A tyrosine on a helix, next to a short stretch of strand, marked the binding site on the target, an Lrp/AsnC family transcriptional regulator from Thalassovita. A 66-residue minibinder was mutated against this site in rounds, each starting from the best design so far, called the reference. All structures and binding effects were computed, and only experiments could confirm them.

Target sequence: MTTCVFVQIRCKPGTTYRVAEDITLREIHSELYSTSGDYDLLMKLYIPSDQDVGKFINDHLLDIPGIERSLTTLTFKAF

Starting binder: SAIEEAMRELRKSGEFSEQIAIGLLARLERPGISEAERRRVKRALRRMAEDFSPRQREAILKVVAQ

The predicted pose of the binder on its target:
């Protein structure tokens, strides 16, 4: 019924908390973490299986100021 | 104020989620905030409060109730 998806988000310098606030106001994620490395945030969410994942991410994230890049990872089966 | 009290409680632990909540509380203090944004902020704070300490949750819910 849903697809579990992870999104890594890279934010412009100095914008990570504002981006995280905006994500939180959208209420689309199940978990949101600050991360080290090339990306700043890791988001876990469940997308209804009757929706296009790419369109869902585009419609709900791309207009947030401060996001430089995102990388979406689909999951197929939890072991 | 209730907002200042909630911010003070959240600063005691200071982790990522608490910092997000502090930012959202600050939005409620902005002059000219629309009622729609106020409702969205309060709804998000209410949901976040479920994962905070009892004292932090109580302080946030006091803000949300106003």
């Amino acid at each position: 019924m849903t697809t579990c998806v992870f999104v890594q988000i890279r934010c412009k310098p100095g914008t990570t908390y504002r981006v995280a606030e905006d994500i939180t106001l959208r209420e689309i994620h199940s978990e949101l973490y600050s991360t080290s490395g090339d990306y700043d945030l890791l988001m876990k969410l469940y997308i209804p299986s009757d929706q296009d994942v790419g369109k869902f991410i585009n419609d709900h994230l791309l207009d947030i100021p401060g996001i430089e890049r995102s990388l979406t990872t689909l999951t197929f089966k939890a072991f | 104020s209730a907002i200042e009290e909630a911010m003070r409680e959240l600063r005691k632990s200071g982790e990522f989620s608490e910092q997000i909540a502090i930012g959202l509380l600050a939005r409620l203090e902005r002059p000219g905030i629309s009622e729609a944004e106020r409702r969205r902020v309060k709804r998000a704070l209410r949901r976040m409060a479920e994962d905070f300490s009892p004292r932090q949750r109580e302080a946030i819910l006091k803000v949300v109730a106003q």

In the starting model, binder helix 2 laid F16, Q19, I20, L24 and R27 along the target helix spanning Y17 to L25, with F16 also reaching the strands. Binder helix 3 set V41, R43 and M48 against target L25, E27 and T24, respectively.

## Round 1: R27→N and R43→K

The variant with R27→N and R43→K was predicted to be strongly detrimental. Binder R27 had formed salt bridges with target E21 and D22 and rested on L25, while binder R43 had paired with target E27. The variant could not be placed reliably. Lysine keeps its charge, whereas asparagine is short and neutral, so position 27 was the likelier cause, though neither mutation was tested alone.

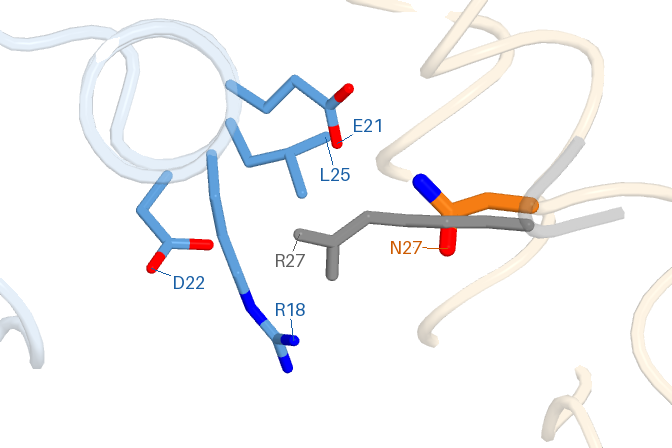
Binder R27→N near target R18, E21, D22 and L25, with the old side chain gray, the new one orange and target residues blue. Only one of the repeated predictions is pictured each time, with dashes for its possible hydrogen bonds; the description keeps to bonds found in a majority of the models.

## Round 2: L24→G

In the L24→G variant, the binder's predicted hold on the target was much weaker. Binder L24 had lain against target E21 and L25, and without it no dependable complex emerged. Glycine probably both removed nonpolar packing and loosened helix 2.

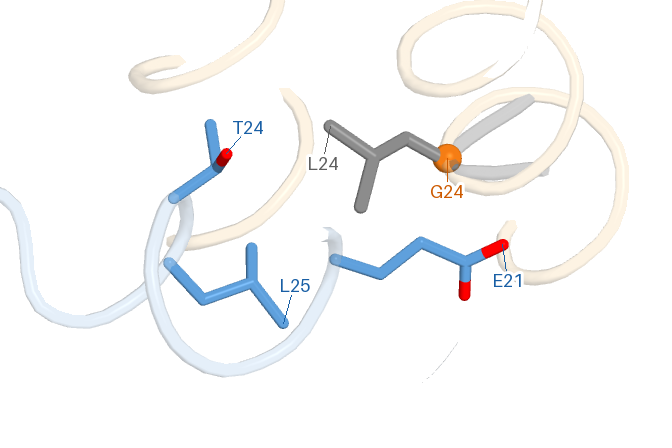
Binder L24→G, laid onto the reference pose, with target E21, T24 and L25.

## Round 3: G23→A

The binder was changed by G23→A, and modelled binding was impaired. Binder G23, on helix 2, had only grazed target E21, and the variant's placement was uncertain. Glycine may have allowed the two helices to approach more closely than even a methyl group would permit.

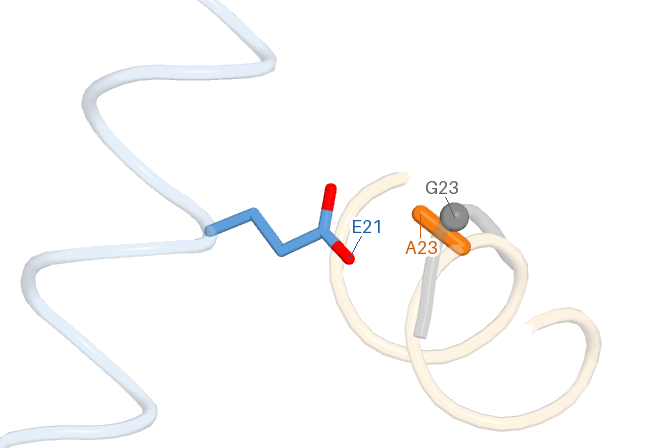
Binder G23→A beside target E21.

## Round 4: I20→V and A44→V

The variant with I20→V and A44→V was computed to be beneficial and became the reference. Binder V20 kept the contacts with target A20 and E21 but not Y17. On helix 3, A44 had skimmed target T24, L25 and E27, whereas V44 settled against L25 and E27. Binder R43 stopped packing against target E27, as did binder M48 against target T24. Better filling at position 44 may have outweighed these losses, but the round did not separate the mutations.

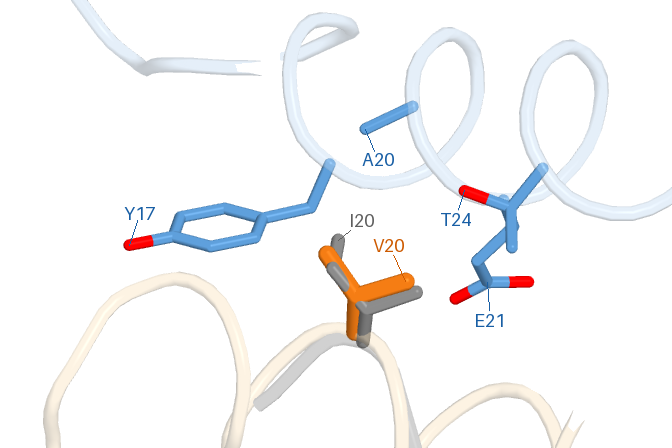
Binder I20→V with target Y17, A20, E21 and T24.

## Round 5: F16→E and M48→S

With F16→E and M48→S, the expected hold on the target was far weaker. Binder F16 had nestled among target Y17, A20, L32, Y33, S34 and L41; glutamate managed only packing against Y17 and a hydrogen bond to S34. Binder S48 lost the methionine's faint contact with target T24, and binder V20 came off target A20. Placing a charge in the largely nonpolar pocket was probably the main cost.

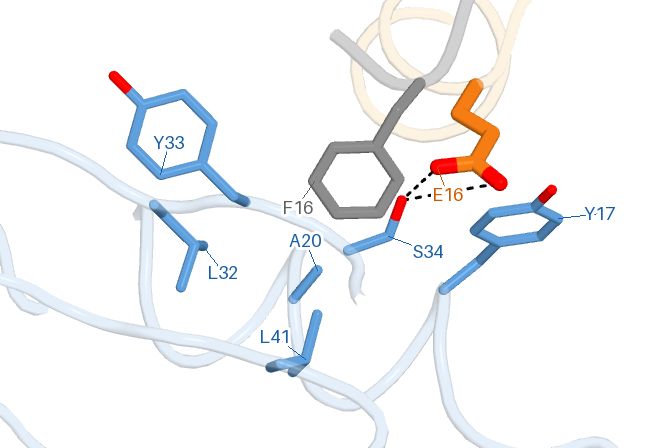
Binder F16→E among target Y17, A20, L32, Y33, S34 and L41.

## Round 6: L24→V and R40→H

Changing the binder by L24→V and R40→H severely impaired predicted binding. In the reference, both residues had leaned on target L25, and L24 also on E21. No trustworthy arrangement was found for the variant. Both replacements are shorter and may have left target L25 poorly covered.

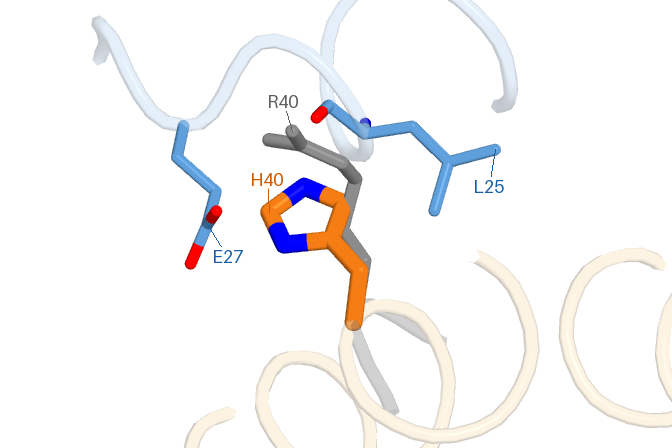
Binder R40→H, laid onto the reference pose, with target L25 and E27.

## Round 7: M7→A and Q19→R

The prediction for M7→A with Q19→R was favorable, and both were carried forward. Binder position 7, on helix 1, had no lasting target contact before or after, and R19 lay against target Y17 as glutamine had. Arginine can interact well with an aromatic ring, but the unchanged contacts did not explain the gain or assign it to either mutation.

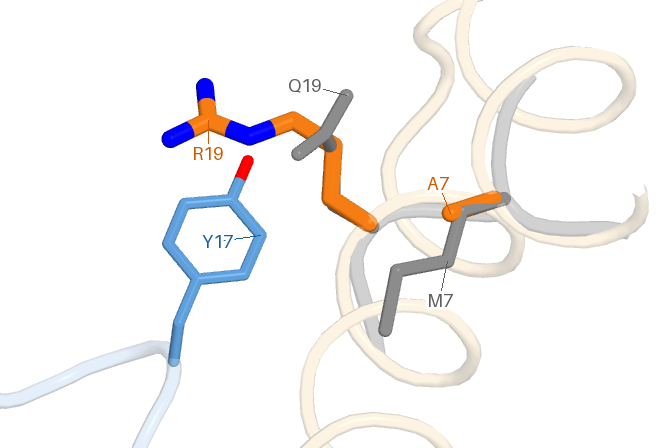
Binder Q19→R and M7→A, with target Y17.

## Round 8: V20→I and A36→E

In the variant with V20→I and A36→E, the modelled hold was about the same, so the reference stood. Either side chain at binder position 20 met target A20 and E21, while position 36, on helix 3, stayed out of the interface. Valine and isoleucine thus seemed interchangeable, which pointed indirectly to A44→V as the useful mutation of round 4.

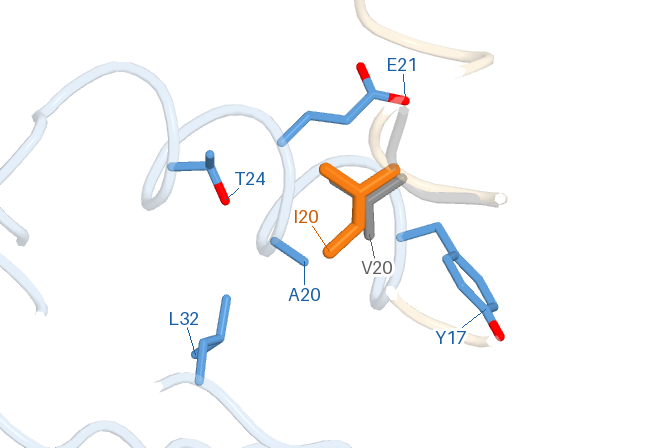
Binder V20→I with target Y17, A20, E21, T24 and L32.

## Round 9: E37→Y

The binder was changed by E37→Y, which enhanced predicted binding and gave a new reference. The glutamate, on helix 3, had made no persistent target contact, but the tyrosine reached target L25. Binder V41 also packed against L25 while R40 drew back from it, and binder R27 added packing against target E21. An aromatic ring plausibly covered the leucine better than the charged side chains had.

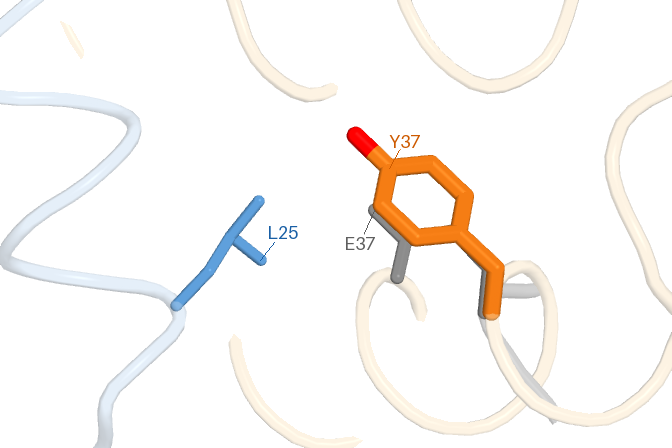
Binder E37→Y beside target L25.

## Round 10: I3→P and I60→V

The variant with I3→P and I60→V was computed to be essentially inconsequential and was not kept. Neither binder position, on helices 1 and 4, engaged the target before or after, although binder R40 regained target L25. Proline was perhaps tolerated because it fell in the first turn of its helix.

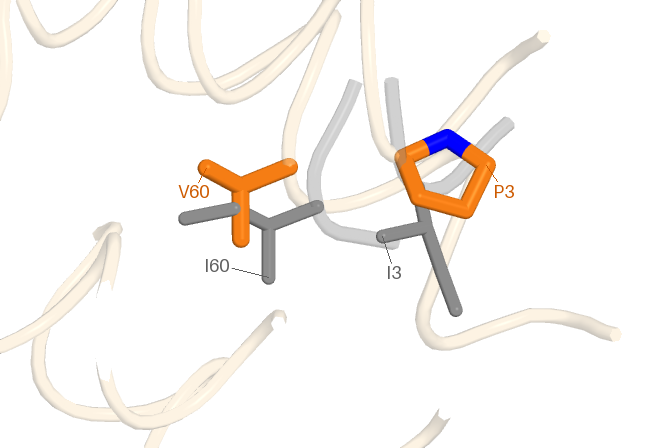
Binder I3→P and I60→V, with no target residue close enough to draw.

## Round 11: Y37→R and R40→Q

With Y37→R and R40→Q, the predicted hold was much weaker. Binder Y37 had covered target L25, whereas R40 had only brushed target L25 and E27. The variant gave no convincing complex. Loss of the ring was a likely contributor given round 9, though removing a positive charge near target E27 may also have mattered.

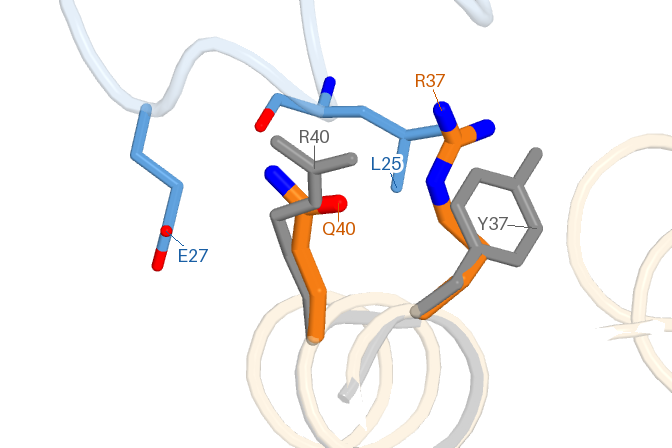
Binder R40→Q and Y37→R, laid onto the reference pose, with target L25 and E27.

## Round 12: R27→L

The binder was changed by R27→L, and a large impairment of computed binding followed. Binder R27 had formed salt bridges with target E21 and D22 while lying against E21 and L25. Leucine kept only a glancing contact with L25. This acidic patch appeared to need arginine's reach and positive charge, which a nonpolar side chain could not replace.

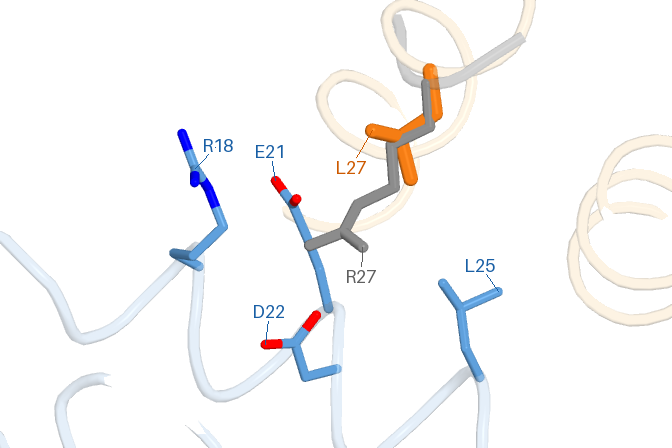
Binder R27→L with target R18, E21, D22 and L25.

## Round 13: L24→Y and V44→M

The variant with L24→Y and V44→M was predicted to be highly detrimental. Binder L24 had fitted against target E21 and L25, and binder V44 against target T24, L25 and E27. The larger replacements may have crowded this closely packed region, but the variant's model was too uncertain to show it.

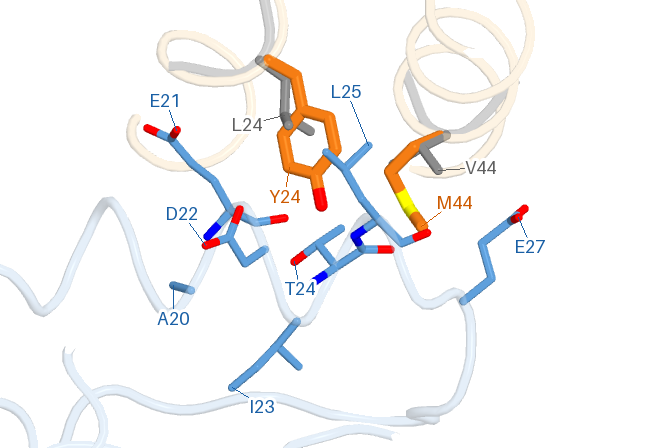
Binder V44→M and L24→Y, laid onto the reference pose, with target A20, E21, D22, I23, T24, L25 and E27.

## Round 14: V20→L and R40→Y

In the variant with V20→L and R40→Y, the expected hold was far weaker. In this reference, binder V20 contacted target Y17, A20 and E21, while R40 sat at the fringe of target L25 and E27. No reliable binding mode remained. Leucine branches farther from the backbone than valine or isoleucine and may have fitted badly, or the added ring may have crowded binder Y37.

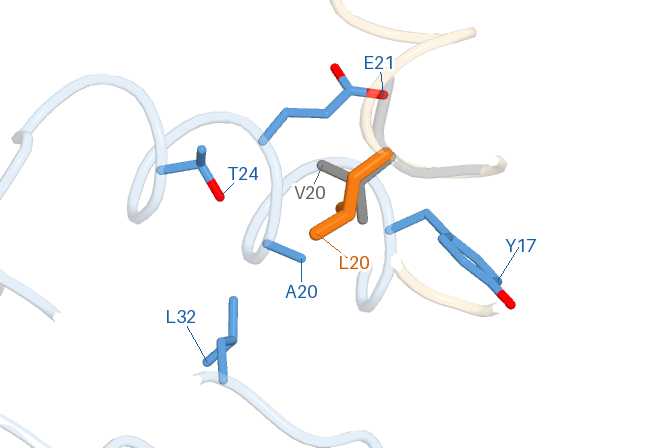
Binder V20→L, laid onto the reference pose, with target Y17, A20, E21, T24 and L32.

## Round 15: V41→F and V44→M

Changing the binder by V41→F and V44→M greatly impaired modelled binding. Both valines had pressed on target L25, and V44 also on T24 and E27; the new contacts could not be established. Extra bulk may have pushed helix 3 away. V44→M was shared with round 13 but was never tested alone.

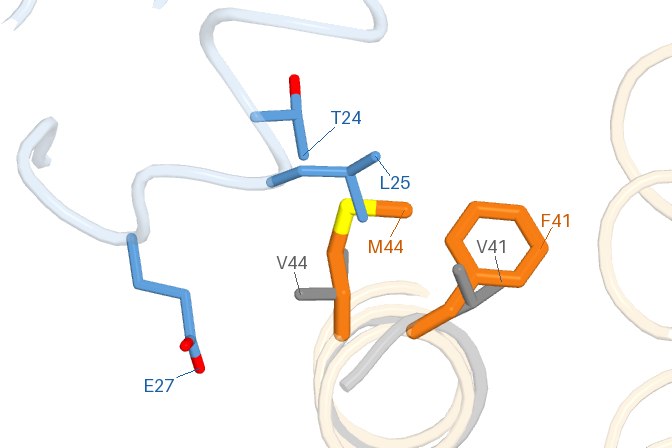
Binder V44→M and V41→F, laid onto the reference pose, with target T24, L25 and E27.

## Round 16: E58→R

The E58→R variant was predicted to be of little consequence and was set aside. Neither side chain at this helix 4 position held a target contact, which probably explained why the charge reversal was tolerated. Elsewhere, binder R40 gained packing against target L25, and binder F16 lost target Y33.

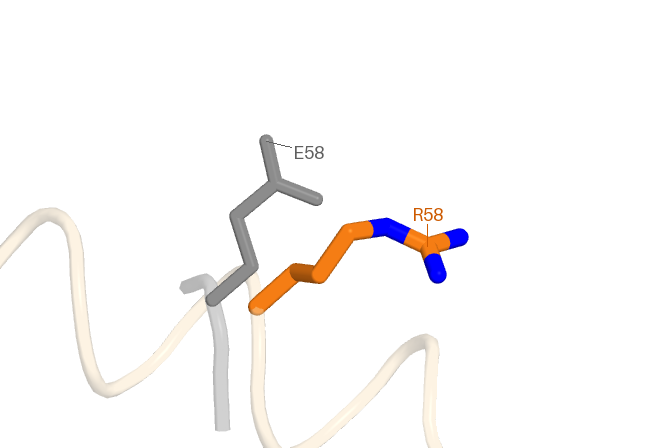
Binder E58→R, with no target residue near enough to draw.

## Round 17: R27→M and V44→S

With R27→M and V44→S, the computed hold was much weaker, and the binder found no well-defined position. Methionine cannot reproduce the salt bridges from binder R27 to target E21 and D22, and serine offers less nonpolar surface than valine to target T24, L25 and E27. Round 12 suggested that losing the arginine could suffice, leaving serine's share unknown.

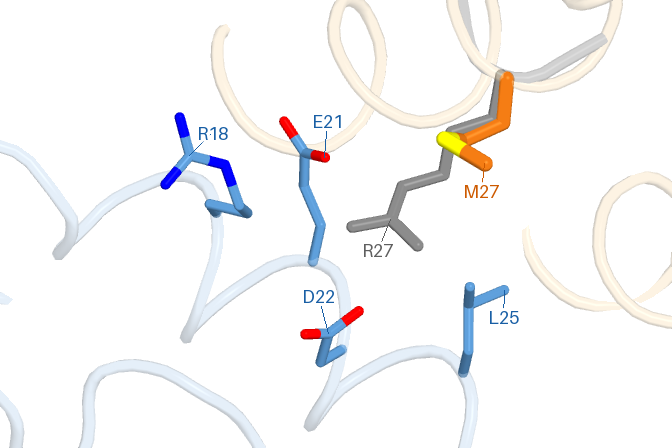
Binder R27→M, laid onto the reference pose, with target R18, E21, D22 and L25.

## Round 18: V20→H and G23→H

The binder was changed by V20→H and G23→H, and predicted binding fell sharply. Binder V20 had sat against target Y17, A20 and E21, with G23 just reaching E21. The variant's placement was unresolved. Bulky, polar rings probably did not fit where the helices ran close, consistent with the cost of alanine at position 23.

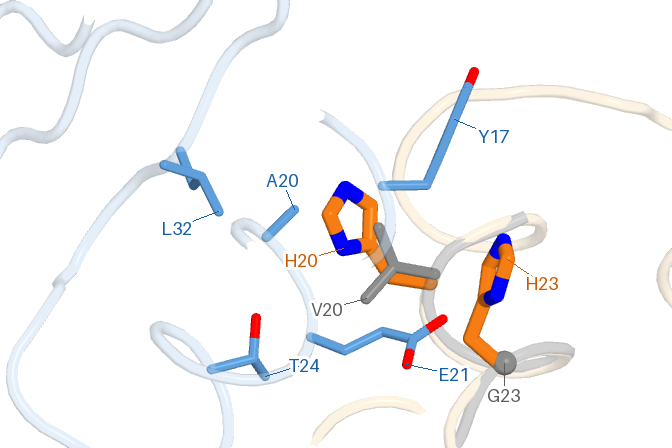
Binder V20→H and G23→H, laid onto the reference pose, with target Y17, A20, E21, T24 and L32.

## The resulting design and the target's preferences

The best design came from round 9 and carried M7→A, Q19→R, I20→V, E37→Y and A44→V. Its predicted binding was far better than that of the starting binder, and its interface was modelled with confidence.

Final binder: SAIEEAARELRKSGEFSERVAIGLLARLERPGISEAYRRRVKRVLRRMAEDFSPRQREAILKVVAQ

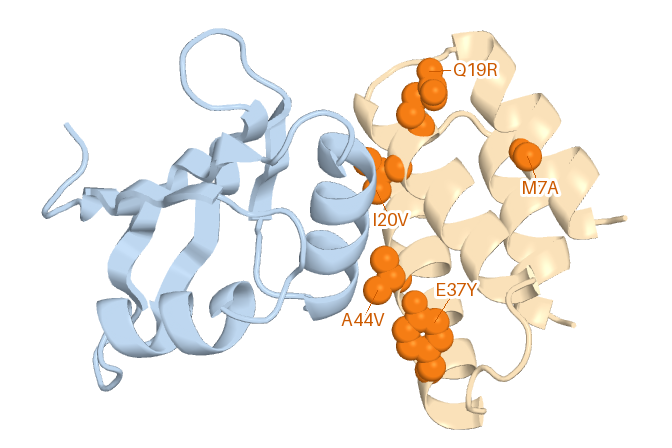
The whole final complex, with the target pale blue, the binder pale orange and side chains that differ from the start as orange spheres.

On binder helix 2, the predictions favored phenylalanine at position 16, filling the pocket between target Y17, A20 and the strands, and arginine at 27, pairing with target E21 and D22. Between these anchors they favored valine or isoleucine at 20, glycine at 23 and leucine at 24. Arginine at 19, against target Y17, was part of a beneficial pair of mutations.

On binder helix 3, they favored nonpolar cover for target L25, supplied by tyrosine at 37 and compact valines at 41 and 44. Binder R43 and R47 formed salt bridges with target E27 in the final model, although their individual value was not tested.

The predictions argued against a charge at binder position 16, a neutral residue at 27, a side chain at 23 or a shortened one at 24. They also disfavored leucine or histidine at 20 and added bulk at 24, 41 and 44. Apart from the single mutations at 23, 24 and 27, these warnings rested on paired changes. Rounds confined to positions away from the target made little predicted difference.